The target is a lambda repressor-like protein from unclassified Guernseyvirinae.

Target sequence: MAVNKPKISPLAQRIEAQLVVKGITQADLVRSSGVSQGMLNHLRGGRVGLVDCIKIFNLADALDCDARWLATGEHKK

Starting nanobody, numbered sequentially along the chain: QVQLVESGGGLVQAGGSLRLSCAASGSTISSFLMGWYRQAPGKQRELVAAIDGREPIGYADSVKGRFTLSRDNAKNTVYLQMNSLKPEDTAVYYCNVASEYDYWGQGTQVTVSS

Here is the predicted structure of the unmutated complex.
């Protein structure tokens, strides 16, 4: 079974990086961001094409990272 | 377009070391999140170490103190130095770049025997 390279969006990867690096669980993220567990499952699995901008800001606050970076991958200079 | 090529995997005894390389071509990657992920048979993929160009470098708790991530911007290459290897580190290791697109390497097998 050759193919266990799941499709991962860049947003999913940045969320994953923050969870792992900062020791944040998904349950903690649900509580602090207000983004549902179902939505986070979709985001972390790369299955979401569009994300409510308010959710991006709430996730960035909860992940203690920059919202522009979370959304685009680019840090503000 | 970014192309990623991993190398440096292999078989090593517990306590040993390996150095993985991820060479990028097609575009400069120094401003984007780069990550090493690993996936053991029957397990979900997990992030091991990440670097984004704004420091600091991040590590999963399971590898802190044993793995060191570094970057050579002149060679557009990221390295993962893995020391004090344990059998539970056995996995396929994947390099990833998260820009506006999702780029993955082919993976390199690391096997740690006890």
């Amino acid at each position: 079974m050759a193919v266990n390279k799941p499709k991962i969006s860049p947003l999913a990867q940045r969320i994953e990086a923050q969870l792992v690096v900062k020791g944040i669980t998904q349950a903690d993220l649900v509580r602090s961001s207000g983004v549902s567990q179902g939505m986070l499952n979709h985001l972390r699995g790369g299955r979401v094409g569009l994300v409510d901008c308010i959710k991006i800001f709430n996730l960035a606050d909860a992940l203690d990272c920059d919202a522009r970076w979370l959304a685009t991958g680019e840090h503000k200079k | 377009q970014v192309q990623l090529v991993e190398s440096g995997g292999g078989l090593v005894q517990a306590g040993g070391s390996l150095r993985l390389s991820c060479a990028a071509s097609g575009s400069t990657i120094s401003s984007f999140l780069m990550g090493w992920y690993r996936q053991a048979p029957g397990k979900q993929r997990e992030l091991v170490a990440a670097i984004d160009g704004r420091e600091p470098i991040g590590y999963a708790d399971s590898v802190k103190g044993r793995f060191t991530l570094s970057r050579d911007n002149a060679k557009n290459t990221v390295y993962l130095q893995m020391n004090s290897l344990k059998p539970e580190d056995t996995a396929v290791y994947y390099c990833n770049v998260a820009s506006e697109y999702d780029y993955w390497g082919q993976g390199t097998q690391v096997t740690v025997s006890s």

All structures and binding outcomes here are computational predictions, and none comes from an assay.

## Trial 1: R54K/A98Q/D102H

R54K lies in CDR2, and A98Q and D102H in CDR3. The starting design, our first parent, has no reliable pose, so the old residues have no assignable contacts. The variant is predicted to bind worse. It too lacks a dependable pose, leaving the result unexplained.

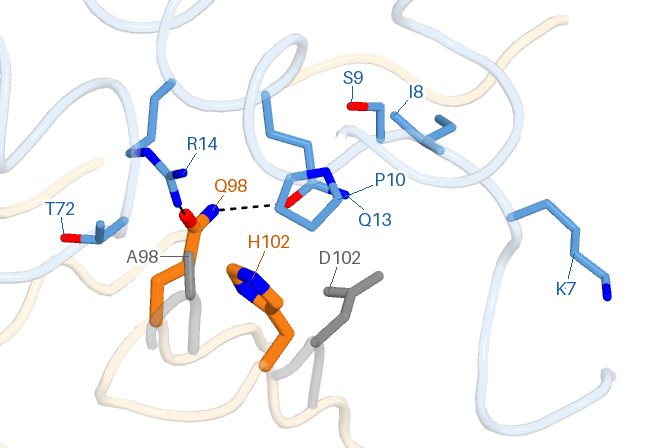
D102H and A98Q near the target's P10, Q13 and R14, with old side chains gray, new ones orange and target residues blue. Throughout, dashed lines are the polar contacts of just the one model drawn; the description keeps to bonds found in a majority of the models.

## Trial 2: G58R/Y59W/S99E

G58R and Y59W enlarge two CDR2 residues, while S99E puts an acid in CDR3; none has known partners. Predicted binding deteriorates versus the parent. The docking remains uncertain and offers no reason.

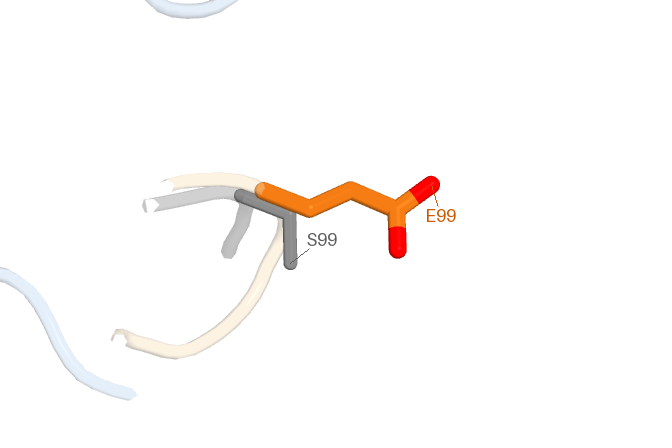
S99E, with the old binder laid onto the new pose and no target residue close enough to draw.

## Trial 3: F32M/A98G/E100Y

These mutations remove a ring from CDR1, and trim an alanine and swap an acid for a ring in CDR3, again at sites with unknown contacts. With them, binding is expected to be poorer. No trustworthy interface emerges to say why.

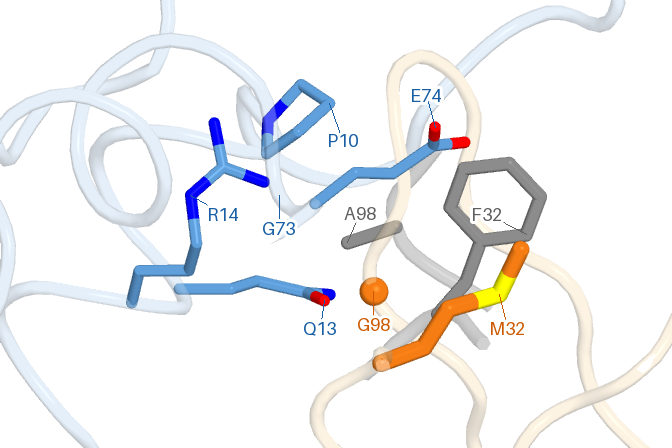
A98G and F32M near the target's Q13, R14, G73 and E74.

## Trial 4: D52Q/R54W

Two charged CDR2 residues, neither reliably placed against the target, become neutral. For the binder carrying D52Q/R54W, predicted association is disfavored relative to the parent. Its position on the target stays unresolved.

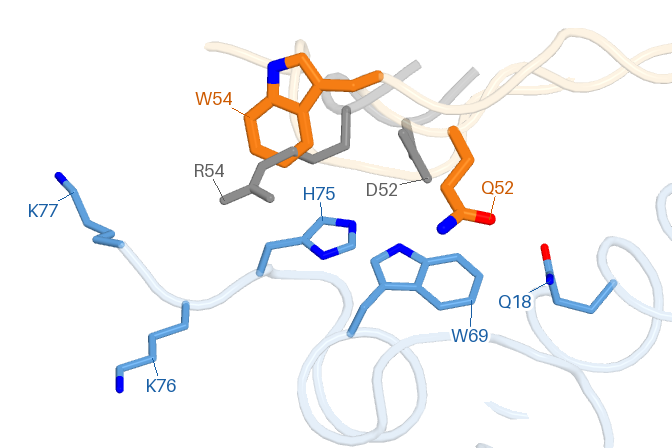
D52Q and R54W near the target's Q18, W69 and H75.

## Trial 5: F32L/L33V

Two neighboring CDR1 hydrophobes with undefined contacts get smaller. The variant is predicted to bind worse. Without a credible pose, we cannot tell whether lost packing is responsible. The starting design remains the parent.

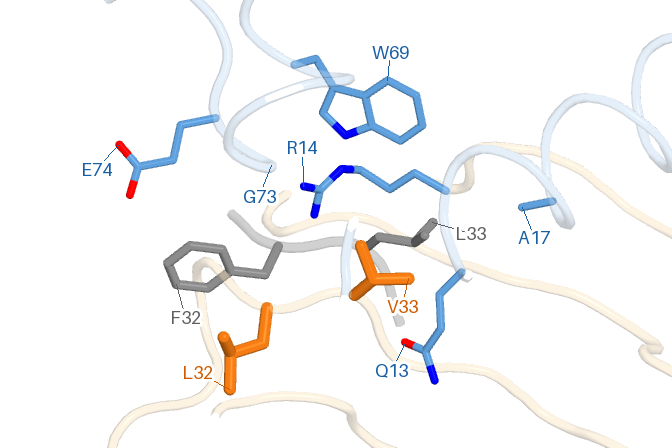
L33V and F32L near the target's R14, A17, W69 and G73.

## Trial 6: D102S

D102, a CDR3 acid with no assignable partner, becomes serine. Predicted binding improves over the parent, and D102S is carried forward. There is now a confident pose, in which S102 hydrogen bonds to the target's Q13 and I8 backbone. A compact polar side chain seems to suit this spot, though nothing shows that the aspartate's charge was the obstacle.

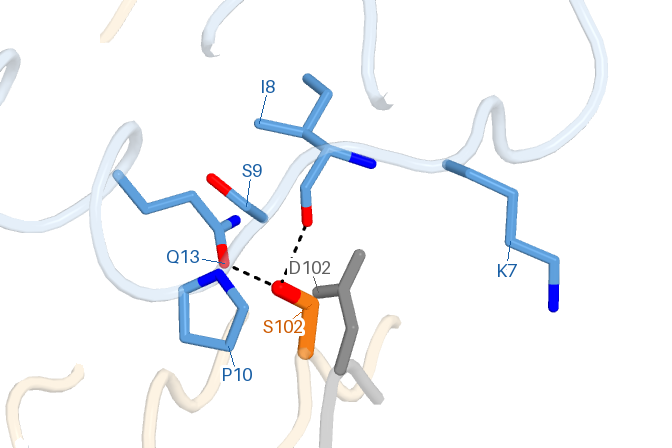
D102S beside the target's I8, P10 and Q13.

## Trial 7: Y59W/S99N

The binder's Y59 grazes the target's V20, and S99 makes a hydrogen bond involving backbone with the target's R14. If Y59W/S99N is made, binding is expected to be poorer. The pose becomes uncertain again. Both replacements are larger, so crowding is plausible, but neither can be singled out.

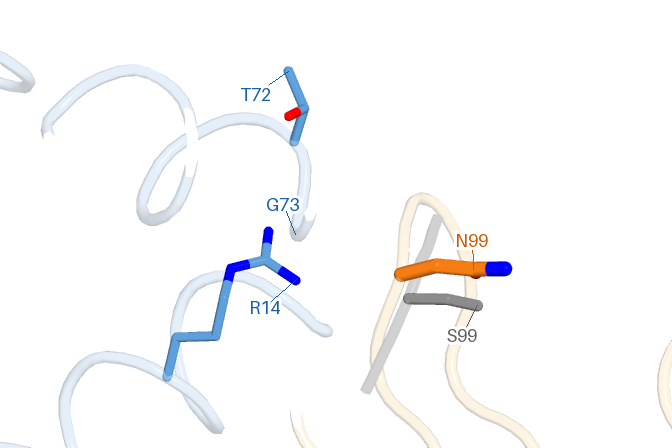
S99N near the target's R14, T72 and G73.

## Trial 8: S102Y

Tyrosine replaces the serine that hydrogen bonds to the target's I8 backbone and Q13. For this binder, predicted association is strongly disfavored relative to the parent, and the defined pose is lost. Both residues carry a hydroxyl, so the ring's size and reach are the likely problem.

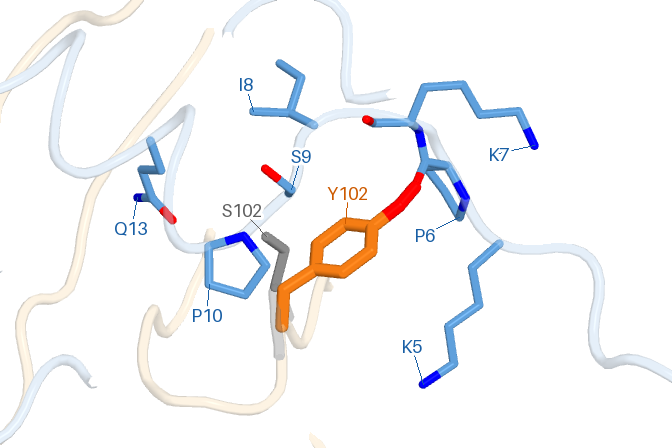
S102Y beside the target's I8, S9, P10 and Q13.

## Trial 9: G53N/P56R/E100R

G53 and P56 in CDR2 make no lasting contact, and E100 in CDR3 only brushes the target's P10 and T72. The G53N/P56R/E100R variant is predicted to bind better, and becomes the parent.

N53 packs against the target's W69 and H75, hydrogen bonding to the latter. R56 lies against the target's V21 and engages D64 through a salt bridge and a backbone hydrogen bond. R100 packs along the target's T72 and E74, pairing backbones with the first and charges with the second. The binder's D52 also gains a hydrogen bond to the target's Q18, while F32 and R54 lose packing. Matching arginines to target acids plausibly helps, but the three mutations share the credit.

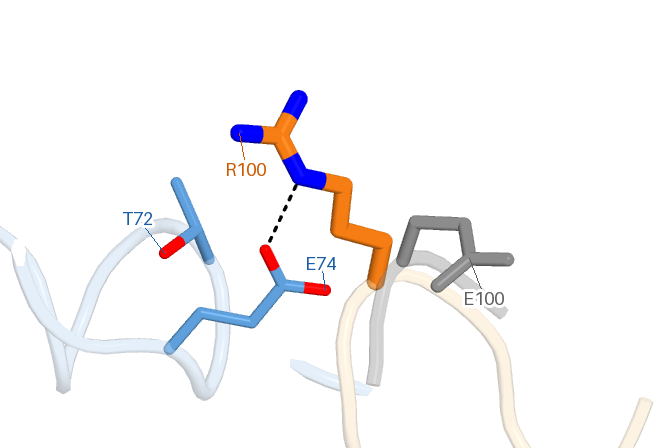
E100R beside the target's T72 and E74.

## Trial 10: L33F

L33 in CDR1 nestles against the target's Q13, R14, A17 and W69. With L33F, predicted binding deteriorates versus the parent. The ring keeps only A17 and W69, and the binder's R100 stops packing against the target's T72. The site appears to select for shape, with a flat ring fitting less well than leucine's forked tip.

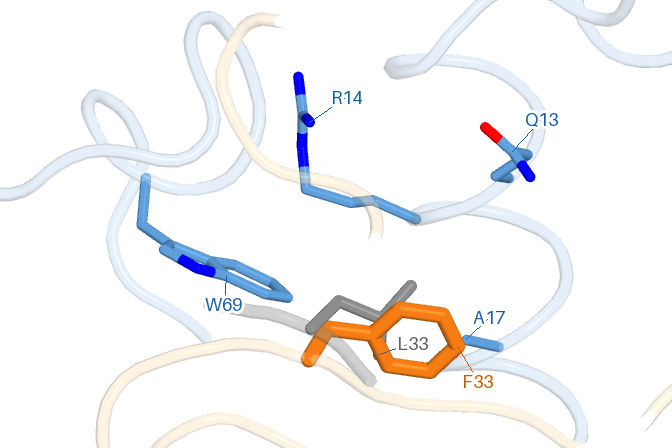
L33F among the target's Q13, R14, A17 and W69.

## Trial 11: S31Y/S99D/Y101F

The binder's S31 and S99 make backbone hydrogen bonds with the target's W69 and R14 respectively, and Y101 skims its P10. If S31Y/S99D/Y101F is made, binding is expected to be poorer. D99 keeps its bond but forms no salt bridge with R14, while Y31 and F101 find no stable partner. The binder's R45 gains a salt bridge to the target's E16, which apparently cannot offset these losses and reduced packing at W69 and P10.

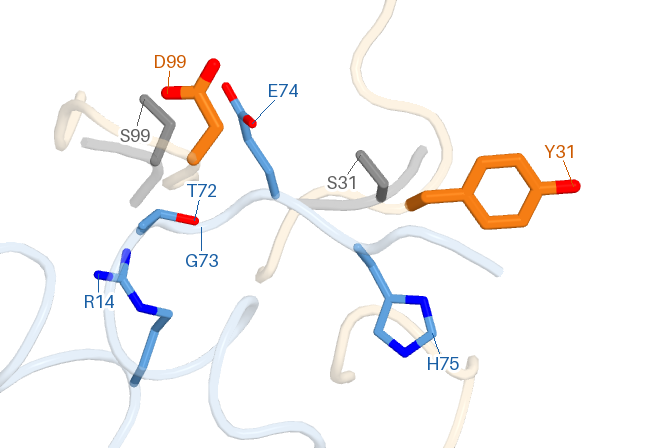
S99D and S31Y near the target's R14, T72, G73 and E74.

## Trial 12: S31I/F32H/D52T

S31 has its backbone bond with the target's W69, and F32 lightly touches W69, G73 and E74. The binder's D52 hydrogen bonds to the target's Q18 and packs against W69. For the triple mutant, predicted association is disfavored relative to the parent.

I31 and H32 merely graze the target's G73, and T52 loses the Q18 bond. The binder's R56 also lets go of the target's D64. Loss of these polar links is a reasonable explanation, though no mutation is isolated.

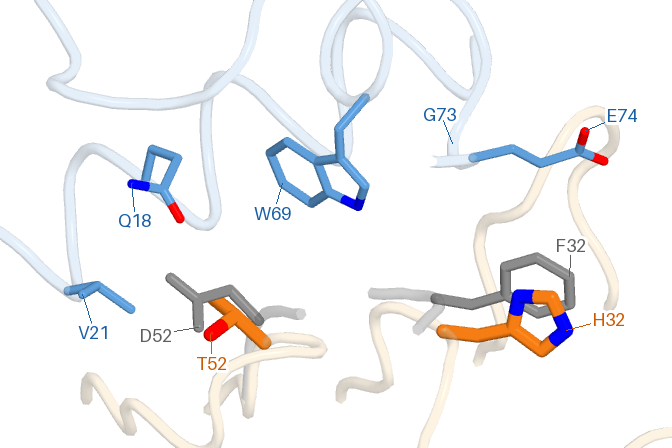
D52T and F32H near the target's Q18, V21, W69 and G73.

## Trial 13: A98F/S99N

A98 packs against the target's P10 and Q13, and both it and S99 make backbone hydrogen bonds with the target's R14. The A98F/S99N variant is predicted to bind much worse. N99 retains its bond, but F98 loses its own and leaves P10, packing against Q13 and R14. The binder's S31 and D52 both lose hold of the target's W69. The ring may wedge the surfaces apart, although S99N could contribute.

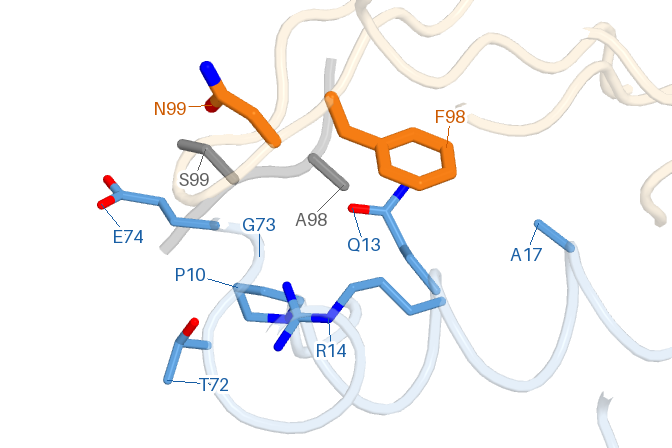
A98F and S99N near the target's P10, Q13 and R14.

## Trial 14: N96F/A98N

In CDR3, N96 hydrogen bonds to the target's Q13, while A98 contacts its P10, Q13 and R14. With N96F/A98N, predicted binding improves over the parent, and both mutations are kept.

F96 packs against the target's Q13, and N98 hydrogen bonds to Q13, R14 and the P10 backbone. The framework's Y37 gains packing on the target's Q13 and a hydrogen bond to E16. Asparagine's short amide can both donate and accept hydrogen bonds, which may suit this polar helix face, but its share cannot be separated from F96's. The S31 and D52 contacts with the target's W69 disappear here too, so that loss alone seems unlikely to explain the previous trial.

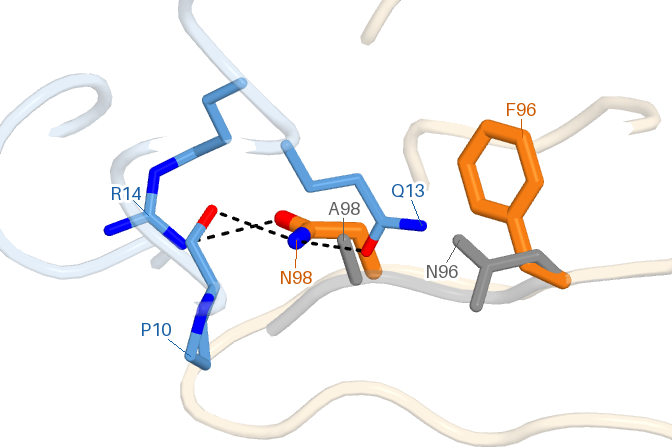
A98N and N96F against the target's P10, Q13 and R14.

## Trial 15: M34T/S102D

M34 in CDR1 has no persistent target contact, and S102 now hydrogen bonds only to the target's Q13. If M34T/S102D is made, binding is expected to be better, so this becomes the parent.

T34 also stays off the target. D102 keeps the Q13 bond and adds packing against the target's P10 and Q13, while the framework's Y94 loses its contacts with the target's N4 and P6. This restores the starting aspartate, suggesting that the preference here depends on the surrounding interface, though T34 could be helping indirectly.

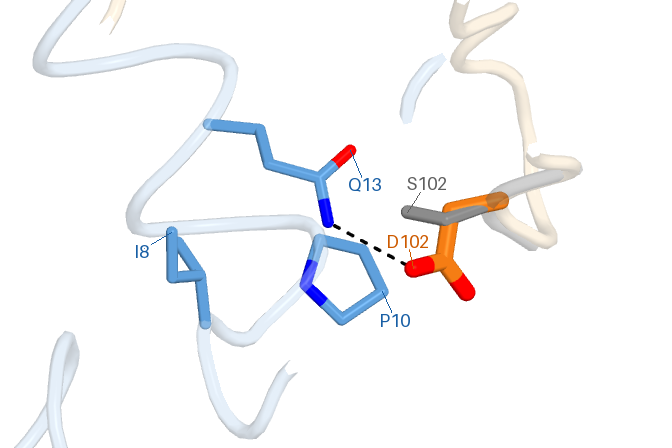
S102D beside the target's I8, P10 and Q13.

## Trial 16: S31D

S31 in CDR1 no longer makes a steady contact. For the binder carrying S31D, predicted association is on par with the parent, which is retained. D31 finds no partner either, consistent with a position now outside the interface. The salt bridge from the binder's R100 to the target's E74, which had lapsed, reappears without a clear benefit.

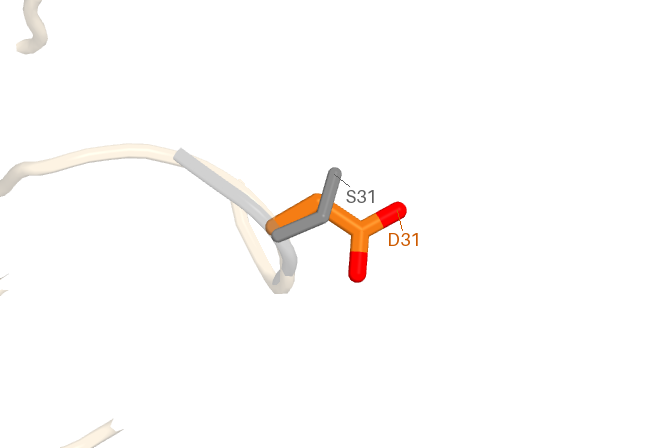
S31D, with no target residue close enough to draw.

## Trial 17: Y59L/D102Y

Y59 just reaches the target's V20, while D102 packs against its P10 and Q13 and hydrogen bonds to Q13. The Y59L/D102Y variant is predicted to bind much worse.

L59 still grazes V20. Y102 spreads across the target's K5, I8, S9, P10 and Q13, trading the Q13 hydrogen bond for one to the I8 backbone. Elsewhere, the binder's Y37 and A50 lose packing against the target's I8 and A17 respectively. Given trial 8, the tyrosine is the main suspect: it touches more residues, but may displace the rest of the binder.

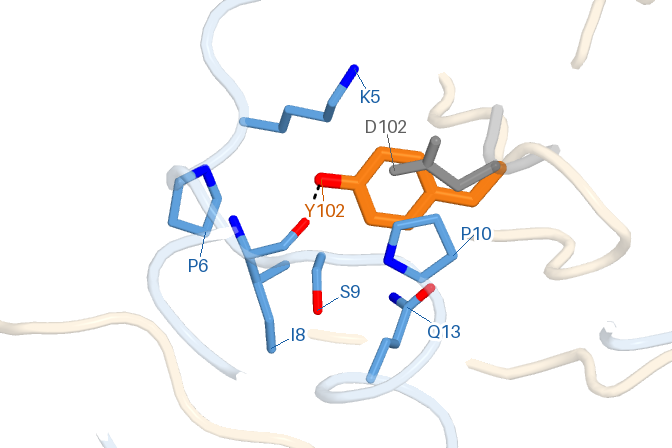
D102Y against the target's K5, I8, S9, P10 and Q13.

## Trial 18: L33I/G58S

L33 packs against the target's R14, A17 and W69, and G58 in CDR2 lightly contacts its V20 and V21. With L33I/G58S, predicted binding deteriorates sharply versus the parent, and no reliable pose remains. Isoleucine branches closer to the backbone and may fit poorly, or serine may crowd the space beside the valines; the pair cannot distinguish these.

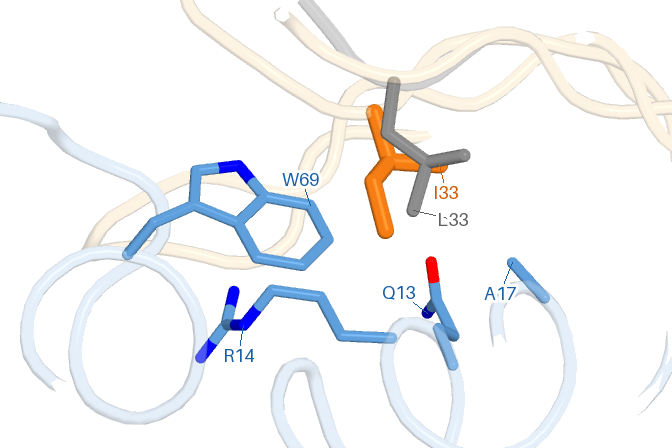
L33I among the target's Q13, R14, A17 and W69.

## The final design

The best design comes from trial 15 and is predicted to bind far better than the start, with a confident interface. It carries M34T/G53N/P56R/N96F/A98N/E100R, with position 102 back at aspartate.

Final sequence: QVQLVESGGGLVQAGGSLRLSCAASGSTISSFLTGWYRQAPGKQRELVAAIDNRERIGYADSVKGRFTLSRDNAKNTVYLQMNSLKPEDTAVYYCFVNSRYDYWGQGTQVTVSS

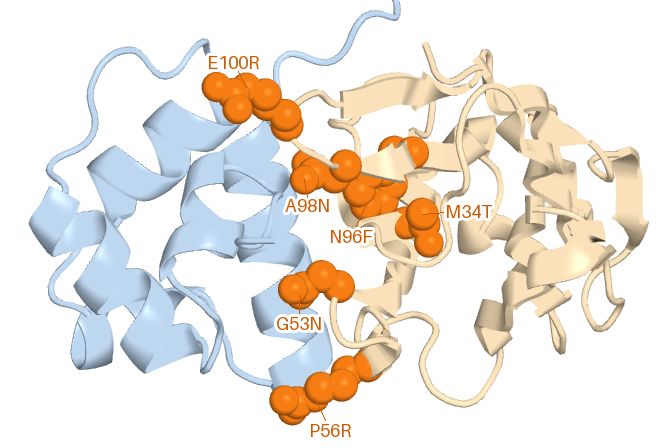
The whole final complex, with the target pale blue, the binder pale orange and side chains that differ from the start as orange spheres.

## What this target wants

The predictions favor a binder centered on the target's helix from P10 to V21, especially Q13 and R14. In CDR3, they favor an aromatic F96 against Q13, a short amide at 98 bonding to P10, Q13 and R14, serine at 99, and a compact polar residue at 102, aspartate in the final setting. In CDR1, leucine at 33 fits between the target's R14, A17 and W69.

Around this center, the favored design has polar D52 and N53 bonding to the target's Q18 and H75 respectively. Its R56 and R100 pack against the target's V21 and E74, though neither salt bridge persists. The framework contributes too: Y37 and Q44 hydrogen bond to the target's E16 and R44, R45 and W104 pack against its P6, and L47 covers its E16 and V20.

The predictions most clearly disfavor tyrosine at 102 and phenylalanine at 33. Other replacements of L33, a ring at 98, and changes to D52, G58, Y59 or S99 also fare poorly, but only in combinations, so those warnings are less certain.